# Substitutions in a nanobody designed against an HNH endonuclease

The target is an HNH endonuclease from the Terrabacteria group, and the sequence used may represent a single domain. The site is a largely helical surface with adjoining strands, where hydrophobic side chains lie among acidic and other polar ones.

Target sequence: MPMNRDLYPSNWKDIALAVKQGVKWRCEHCDRPCRRPKEDWAAFRDRLLNEEDYNWYAETADEVSDDSGLATLVERPQRFTLTVAHLDHDPSNCDRSNLKALCSGCHLAYDAEHHRKNATATRYRRREERGQLSFLAPP

Starting nanobody (VHH, 117 residues): QLQLVESGGGLVQAGGSMRLSCAASGFTSNTVVGWHRQAPGKQRELVAKIAFDSTYYDDSVKGRFTISRDNTKNTVYLQMNSLKVEDTAVYYCAAYQRRGGKKLEYWGQGTQVTVSS

This is the structural model for those sequences.
């Protein structure tokens, strides 16, 4: 779901940067190391290889086969992008306790869980309001 | 499960050369493969590692050892030149992966390298 940019404070970039620096550029859910500002992809891969994080090197790319069976290597730098999520999904609430640094994959999963819960709760309330299924348990 | 088998060890005179091989049941180019060694009474230490187009060497072997990979044979090599008595050790091949969010390490059984003076 697209975020309404007008709901963010004017200093959001500074807030997000401070959160990411505070967690040393690692995902708070899966501990994935992520790219720092101005760190190019080659420098990041070298950092992974030369430090304790080299187990993550296998996720920097996928092998993809074409129709003829020829395997090619497709790099996945987006996997290593750190973002900042609002835990209550309100962009105006930037208290540190409401913010979590998540890699792209964990952030998407977090948002998908939120959307699923909202859709279920809305469907149940609409049924109750119309009196159609008064005996159904809430989700 | 990834299987690793080392070969190529043996006895060699100081100043000589030797090539170790680590054959795997399968590598992707992103799998990090390393050579480690353990001398009698010492802790196992990393010697060299390779992934993609990047390599790393411990300072004690830099300039003398070369790690390389042949993806068509699923094999990683350690070319050891200008060997010293201090290089005497059991050499182990290791592979480093992640699956389902977990660290995975696979190790061969080792091959003995003995450097005589």
């Amino acid at each position: 779901m697209p975020m309404n940019r007008d709901l963010y404070p004017s200093n959001w970039k500074d807030i997000a940067l401070a959160v990411k620096q505070g967690v040393k550029w690692r995902c708070e859910h899966c501990d994935r190391p992520c790219r720092r500002p101005k760190e190019d992809w080659a420098a990041f891969r070298d950092r992974l290889l030369n430090e304790e994080d080299y187990n993550w090197y296998a996720e920097t790319a996928d092998e993809v086969s074409d129709d003829s069976g020829l395997a090619t290597l497709v790099e996945r730098p987006q996997r290593f992008t750190l973002t900042v999520a609002h835990l209550d999904h309100d962009p105006s609430n930037c208290d540190r306790s409401n913010l979590k640094a998540l890699c792209s994959g964990c952030h998407l999963a977090y948002d998908a869980e939120h959307h699923r819960k909202n859709a279920t709760a809305t469907r149940y309330r609409r049924r109750e309001e119309r009196g159609q299924l008064s005996f159904l348990a809430p989700p | 499960q990834l299987q690793l088998v080392e070969s190529g060890g043996g006895l060699v005179q100081a100043g000589g050369s030797m090539r170790l091989s680590c054959a795997a049941s399968g590598f992707t180019s992103n799998t990090v493969v390393g050579w480690h060694r353990q001398a009698p009474g010492k802790q196992r230490e990393l010697v060299a590692k390779i992934a993609f187009d990047s390599t790393y060497y411990d300072d004690s072997v830099k300039g003398r050892f070369t790690i390389s990979r042949d993806n068509t044979k699923n094999t990683v090599y350690l070319q050891m030149n200008s060997l010293k008595v201090e290089d005497t050790a059991v050499y182990y091949c290791a592979a480093y992966q992640r699956r389902g969010g977990k660290k995975l390490e696979y190790w061969g059984q080792g091959t003995q390298v003995t450097v005589s003076s």

All structures are computed, as is every judgement that a substitution strengthens, weakens or preserves binding; nothing is measured. Numbering is sequential along each chain and follows no antibody scheme. Substitutions always refer to the binder.

In the starting model, CDR1 residue Asn30 lies against target Tyr57 and Ala58 and hydrogen-bonds to the backbone of target Ala61, while binder Val32 meets target Leu49, Tyr54 and Tyr57. In CDR2, Lys49 contacts target Leu49 and Tyr54, Ala51 meets target Tyr57, Phe52 rests on target Leu73, and Ser54 hydrogen-bonds to target Asp46. CDR3 residues Tyr96, Arg98 and Lys103 together cover target Tyr54, Asn55 and Trp56.

## 1. p.Tyr56Lys

The p.Tyr56Lys variant is predicted to bind more tightly than the starting design. Tyrosine at this CDR2 position only grazes target Asn50. Lysine forms a salt bridge with target Asp46, hydrogen-bonds to target Asn50 and lies against target Leu49 and Asn50. Its flexible chain and positive tip probably suit a hydrophobic patch bordered by an acid. Binder Asn30 and Ala51 also gain contact with target Leu73 and Leu49, respectively. Lys56 is carried forward.

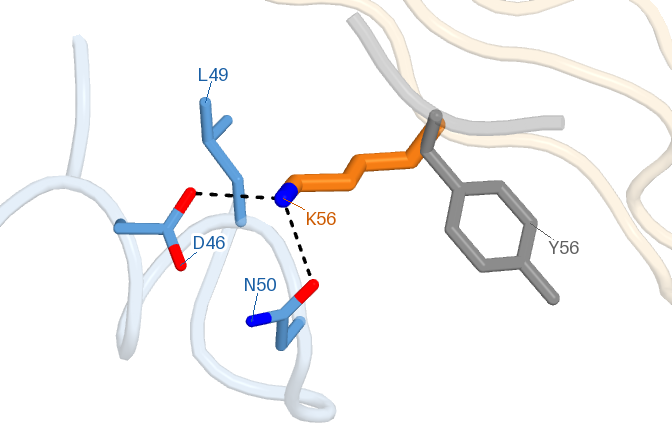
The p.Tyr56Lys substitution, with the old side chain gray, the new one orange, and target Asp46, Leu49 and Asn50 blue. In every panel, a dashed line is a polar contact in that particular model; only those that persist from model to model count as bonds in the text.

## 2. p.Ser54Trp and p.Lys56Ser

With p.Ser54Trp and p.Lys56Ser in CDR2, predicted binding is weaker than for the best design so far. Binder Ser54 now only brushes target Leu49, whereas tryptophan packs against it and hydrogen-bonds to target Asp46. Serine at 56, however, keeps just a faint contact with target Asn50. Losing the lysine's interactions probably outweighs what tryptophan adds.

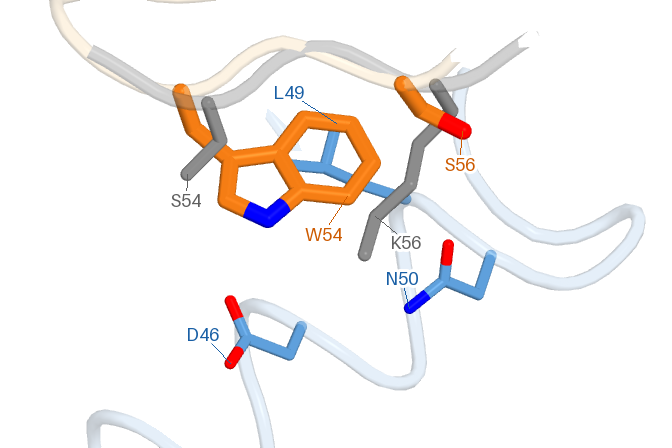
The p.Ser54Trp and p.Lys56Ser substitutions beside target Asp46, Leu49 and Asn50.

## 3. p.Asn30Gly and p.Arg98Lys

The variant combining p.Asn30Gly and p.Arg98Lys is far inferior by the score. In the best design so far, binder Asn30 hydrogen-bonds to the target backbone at Ala58 and Ala61, and binder Arg98 rests on target Asn55, Trp56 and Glu59. Glycine removes the amide, and lysine keeps the charge in a different shape. The variant cannot be placed reliably on the target, so the cause is unresolved.

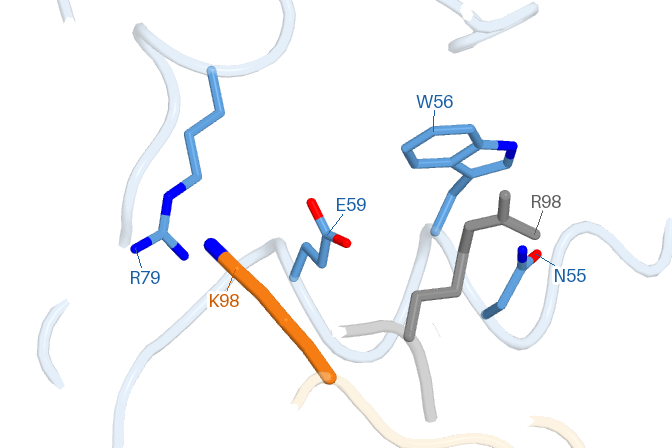
The p.Arg98Lys substitution with target Asn55, Trp56, Glu59 and Arg79.

## 4. p.Ser54Val and p.Lys56Tyr

Together, p.Ser54Val and p.Lys56Tyr are predicted to make binding much worse. Tyrosine cannot supply the salt bridge to target Asp46, and valine replaces a serine at the edge of target Leu49. The lost charge may contribute, but no dependable model of the complex emerges to explain the size of the drop.

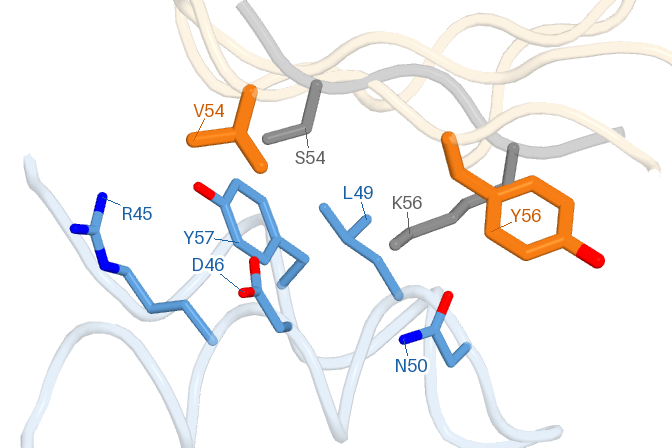
The p.Lys56Tyr and p.Ser54Val substitutions near target Asp46, Leu49, Asn50 and Tyr57.

## 5. p.Asn30Gln and p.Ser54Gly

A binder carrying p.Asn30Gln and p.Ser54Gly is predicted to bind far more weakly. Glutamine keeps the hydrogen bond to the backbone of target Ala61 but loses the one to target Ala58, along with contact to target Leu73. Glycine, like serine, only skims target Leu49, and binder Arg98 gains a salt bridge with target Glu59. The longer amide may fit poorly, or glycine may loosen CDR2.

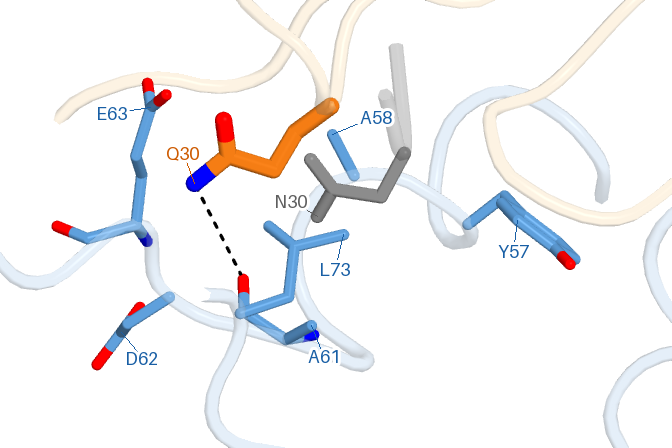
The p.Asn30Gln substitution with target Tyr57, Ala58, Ala61 and Leu73.

## 6. p.Asn30Val and p.Arg98Ile

By the score, p.Asn30Val with p.Arg98Ile is greatly inferior. Both introduce branched nonpolar side chains, one in place of CDR1's hydrogen-bonding amide and one where CDR3 meets target Asn55, Trp56 and Glu59. The new contacts are too uncertain to assign the loss to either.

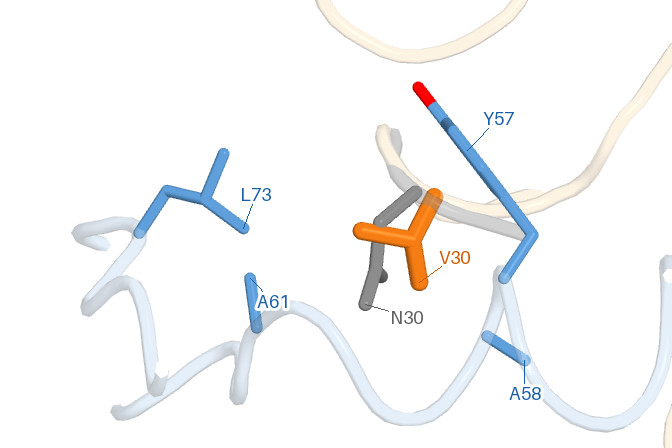
The p.Asn30Val substitution beside target Tyr57, Ala58, Ala61 and Leu73.

## 7. p.Asn30Asp and p.Arg99Gln

The pair p.Asn30Asp and p.Arg99Gln gives much weaker predicted binding. Aspartate resembles asparagine in size but cannot donate a side-chain hydrogen bond to the target backbone. In CDR3, Arg99 has only marginal contact with target Glu59 before the change. Both substitutions make the binder more negative near an acidic surface, a possible penalty, although no reliable bound arrangement is available to check it.

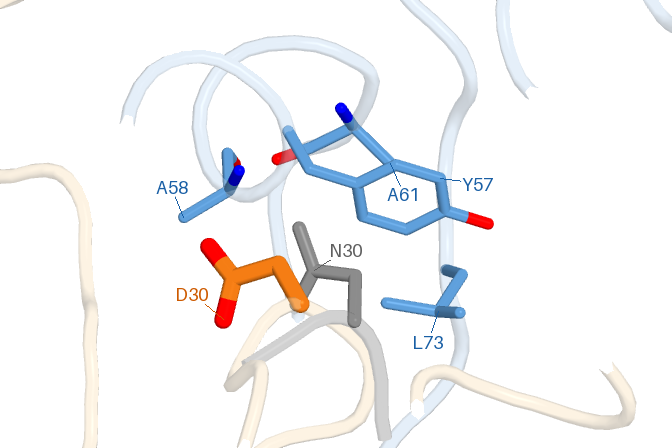
The p.Asn30Asp substitution, with the variant laid onto the earlier design's pose, near target Tyr57, Ala58, Ala61 and Leu73.

## 8. p.Tyr96Arg and p.Arg98Glu

With p.Tyr96Arg and p.Arg98Glu in CDR3, the nanobody is predicted to bind far worse. The first removes an aromatic ring from target Tyr54 and Asn55, and the second reverses a charge beside target Glu59. Lost packing and repulsion are both plausible, though the variant's position on the target is uncertain.

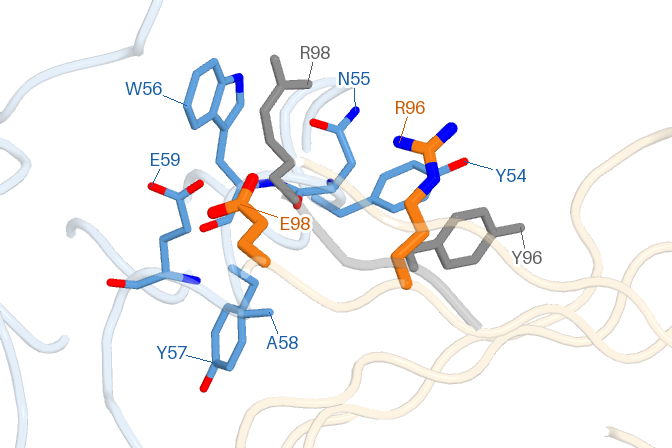
The p.Arg98Glu and p.Tyr96Arg substitutions, overlaid on the earlier design's pose, with target Tyr54, Asn55, Trp56 and Glu59.

## 9. p.Asn30Asp and p.Val32Ile

The CDR1 variant with p.Asn30Asp and p.Val32Ile is far inferior by the score. Aspartate again replaces the amide, while isoleucine adds bulk where valine sits against target Leu49 and Tyr57. No trustworthy pose results. Both Asp30 variants fare badly, but neither isolates that substitution.

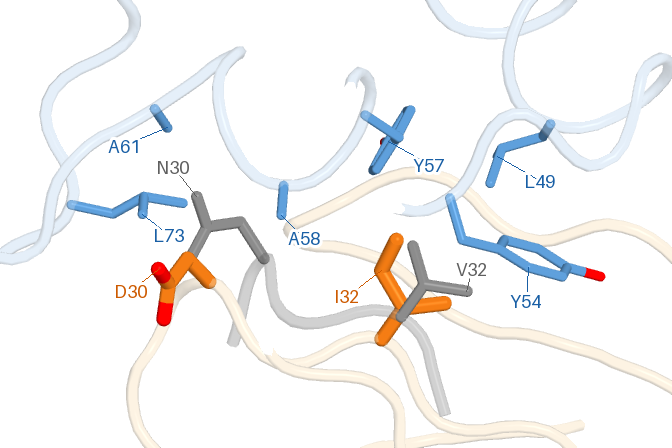
The p.Asn30Asp and p.Val32Ile substitutions with target Leu49, Tyr57, Ala58 and Ala61.

## 10. p.Ser54Ala and p.Lys103Trp

Predicted binding is much weaker after p.Ser54Ala and p.Lys103Trp. Alanine removes a hydroxyl near target Leu49, and tryptophan replaces a CDR3 lysine that lies against target Asn55. The rigid indole may be hard to accommodate, but the modelled complex is too uncertain to show this.

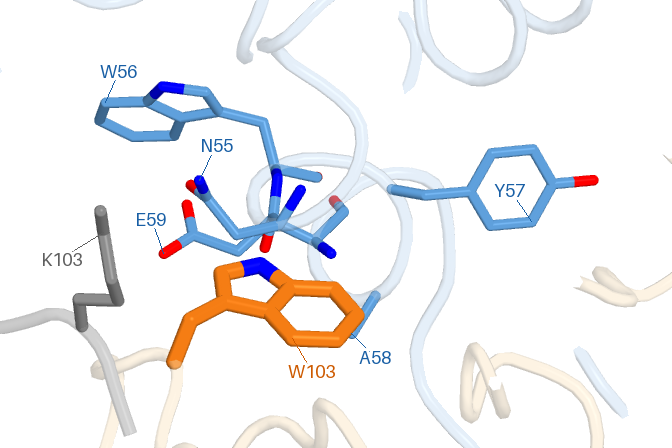
The p.Lys103Trp substitution, superposed on the earlier design's pose, near target Asn55, Trp56 and Glu59.

## 11. p.Thr28Ser and p.Lys56Tyr

The variant with p.Thr28Ser and p.Lys56Tyr is predicted to bind worse. In CDR1, threonine packs against target Glu63, which the smaller serine scarcely reaches. Tyrosine touches target Asn50 but loses the hydrogen bond to it and the salt bridge to target Asp46. Each replacement of binder Lys56 has accompanied a decline, consistent with the benefit of lysine in variant 1.

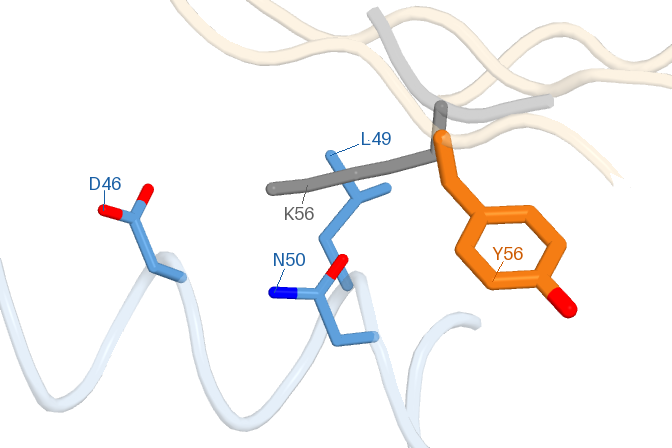
The p.Lys56Tyr substitution beside target Asp46, Leu49 and Asn50.

## 12. p.Ser29Phe and p.Gln97Gly

Combining p.Ser29Phe with p.Gln97Gly yields a design greatly inferior by the score. Both original residues are peripheral: Ser29 in CDR1 grazes target Leu73, and Gln97 in CDR3 grazes target Asn55 and Ala58. These contacts do not explain the loss, and the variant's own cannot be assigned with confidence.

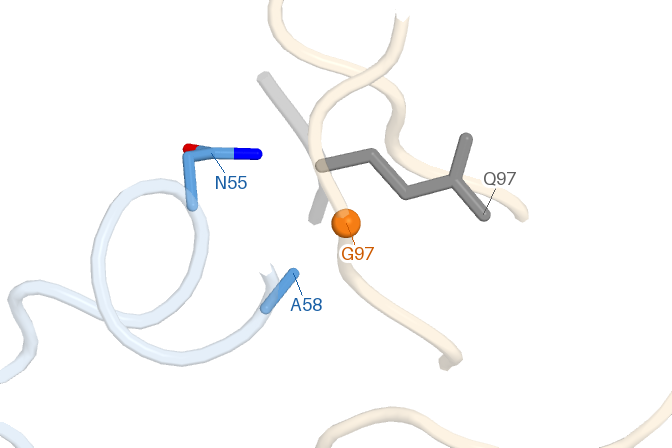
The p.Gln97Gly substitution with target Asn55 and Ala58.

## 13. p.Asn30Ile and p.Val32Arg

With p.Asn30Ile and p.Val32Arg, the binder is predicted to bind far more weakly. Isoleucine cannot reproduce the amide's hydrogen bonds, and arginine brings a long, charged side chain to the hydrophobic patch at target Leu49 and Tyr57. Either could disturb CDR1, and no credible placement is found.

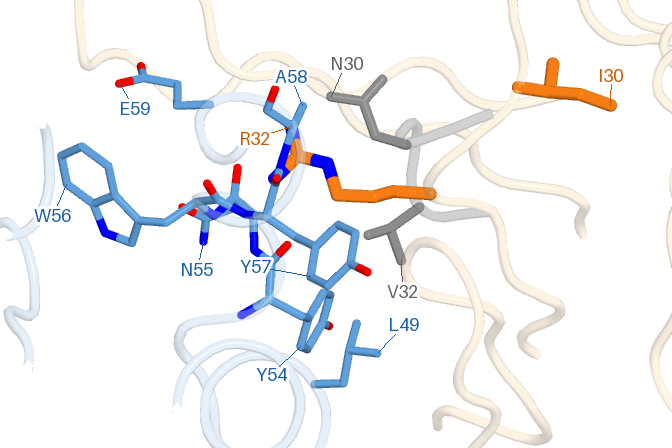
The p.Val32Arg and p.Asn30Ile substitutions, laid onto the earlier design's pose, with target Leu49, Tyr54, Tyr57 and Ala58.

## 14. p.Phe52Tyr and p.Ser54Trp

The CDR2 variant with p.Phe52Tyr and p.Ser54Trp is inferior by the score. Tyrosine preserves the contact with target Leu73, and tryptophan engages target Leu49 more fully than serine does. However, binder Lys56 loses its salt bridge to target Asp46, which suggests that the added bulk disturbs a more useful neighbour.

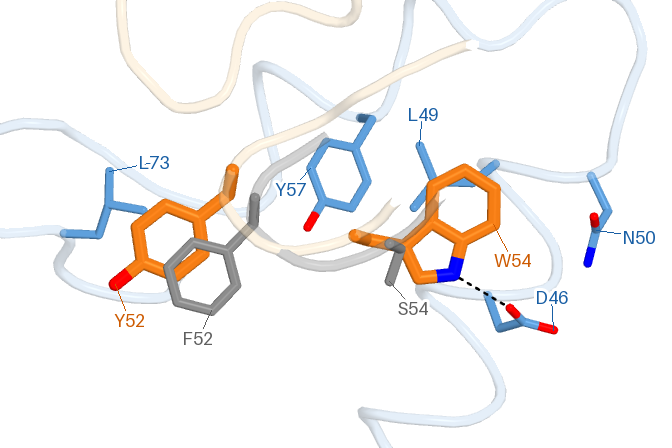
The p.Ser54Trp and p.Phe52Tyr substitutions near target Asp46, Leu49 and Leu73.

## 15. p.Asn30Leu

On its own, p.Asn30Leu is predicted to make binding much worse. The leucine side chain cannot hydrogen-bond to the target backbone at Ala58 and Ala61, and the variant has no well-defined bound position. The loss here belongs to position 30 alone, suggesting that the best design so far relies on those bonds.

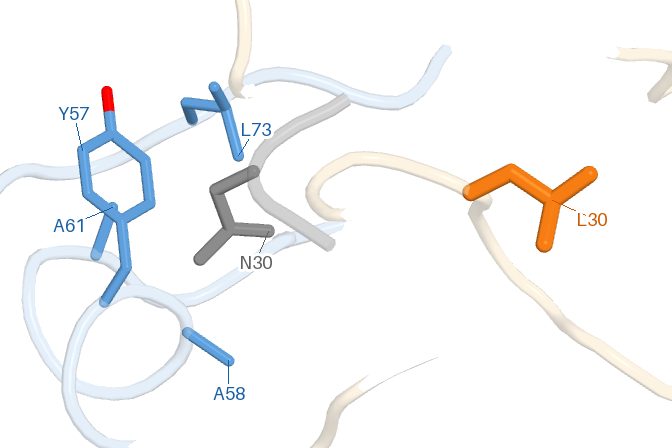
The p.Asn30Leu substitution, overlaid on the earlier design's pose, with target Tyr57, Ala58, Ala61 and Leu73.

## 16. p.Gln97Gly

The single substitution p.Gln97Gly leaves predicted binding essentially unchanged. Glycine, like glutamine, makes only glancing contact with target Asn55 and Ala58, and it is not carried forward. The large loss in variant 12 therefore probably reflects p.Ser29Phe, alone or in combination with the glycine.

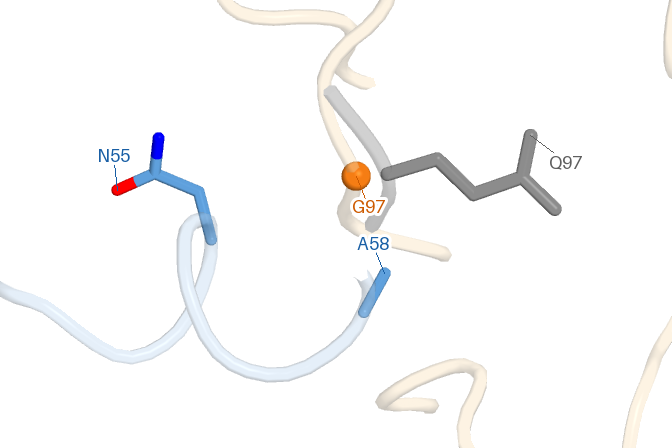
The p.Gln97Gly substitution beside target Asn55 and Ala58.

## 17. p.Ser54Val and p.Arg98Gly

The variant with p.Ser54Val and p.Arg98Gly is superior by the score. Valine turns a marginal contact with target Leu49 into nonpolar packing. Glycine gives up arginine's packing against target Asn55, Trp56 and Glu59 and only brushes target Tyr54, Asn55 and Ala58.

The nanobody also shifts on the target. Binder Lys49 gains a hydrogen bond to target Tyr54, binder Arg99 gains one to the backbone of target Ala58, and binder Phe52 reaches target Ala61. Binder Asn30, Val32 and Tyr96 lose their packing against target Leu73, Tyr57 and Asn55, respectively. Glycine may let CDR3 settle differently, but its effect cannot be separated from that of valine. Both are carried forward.

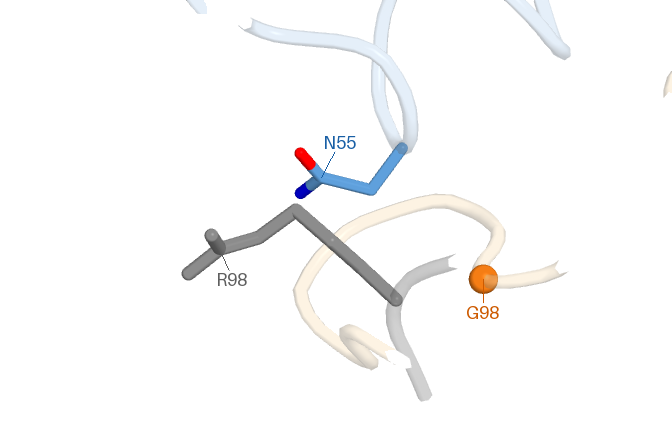
The p.Arg98Gly substitution near target Asn55, with the old binder laid onto the new pose.

## 18. p.Ser29Leu and p.Asn30Leu

With p.Ser29Leu and p.Asn30Leu, the nanobody is predicted to bind more tightly than the best design so far. Where serine meets only target Glu63, binder Leu29 lies against target Glu63, Ala71, Thr72 and Leu73, and its backbone hydrogen-bonds to that glutamate. Binder Leu30 trades the amide's hydrogen bonds for packing across target Ala58, Ala61 and Leu73. Binder Val32 regains contact with target Tyr57.

The same p.Asn30Leu is strongly unfavorable in variant 15. The shifted pose, the adjacent leucine or both may now allow hydrophobic contact to replace the polar anchor. Both substitutions are retained.

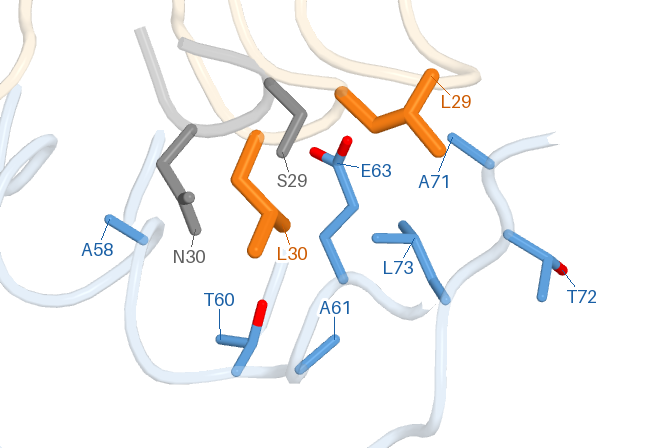
The p.Asn30Leu and p.Ser29Leu substitutions with target Ala58, Ala61, Glu63, Ala71, Thr72 and Leu73.

## Final design

The best design overall is variant 18, which carries p.Ser29Leu, p.Asn30Leu, p.Ser54Val, p.Tyr56Lys and p.Arg98Gly. It is predicted to bind far better than the starting design, and its interface is modelled with confidence.

Final sequence: QLQLVESGGGLVQAGGSMRLSCAASGFTLLTVVGWHRQAPGKQRELVAKIAFDVTKYDDSVKGRFTISRDNTKNTVYLQMNSLKVEDTAVYYCAAYQGRGGKKLEYWGQGTQVTVSS

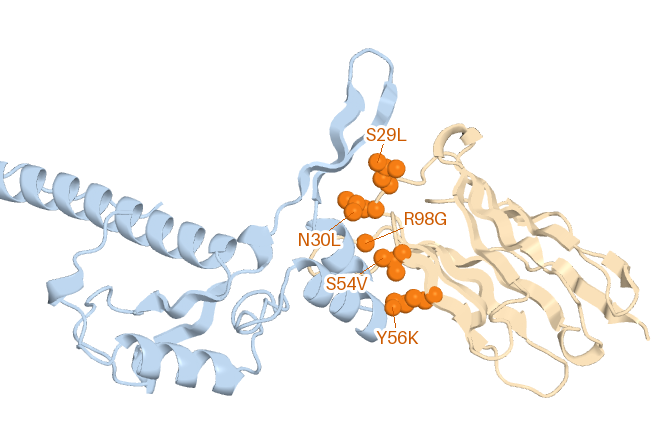
The whole final complex, with the target pale blue, the binder pale orange and the side chains that differ from the start as orange spheres.

## What the predictions favor against this target

The clearest preference is for lysine at binder position 56, paired with target Asp46 and Asn50; this is the only gain traced to a single substitution. Beside it, the favored design presents a nonpolar surface. Binder Val32, Ala51, Val54 and Tyr96 together cover target Leu49, Tyr54 and Tyr57, while binder Leu29, Leu30 and Phe52 gather around target Leu73.

Polar contacts complete the modelled interface. Binder Lys49 hydrogen-bonds to target Tyr54 and the backbone of target Leu49. With glycine at 98, binder Arg99 hydrogen-bonds to the backbone of target Ala58 and forms a salt bridge with target Asp62, although it lies near the like charge of target Arg79. The backbone of binder Gly100 bonds to target Asn55 and Glu59, and binder Lys103 rests on target Asn55.

The predictions disfavor replacing Lys56. They also go against variants with tryptophan at binder position 54 or 103, phenylalanine at 29, larger residues at 32, or acids at 30 or 98, although all of these come paired with other substitutions. Position 30 depends on context: every replacement of asparagine fares badly in the earlier pose, whereas leucine is favored alongside Leu29, Val54 and Gly98. The predictions thus favor keeping its hydrogen bonds to the target backbone unless the surrounding design supports hydrophobic packing in their place.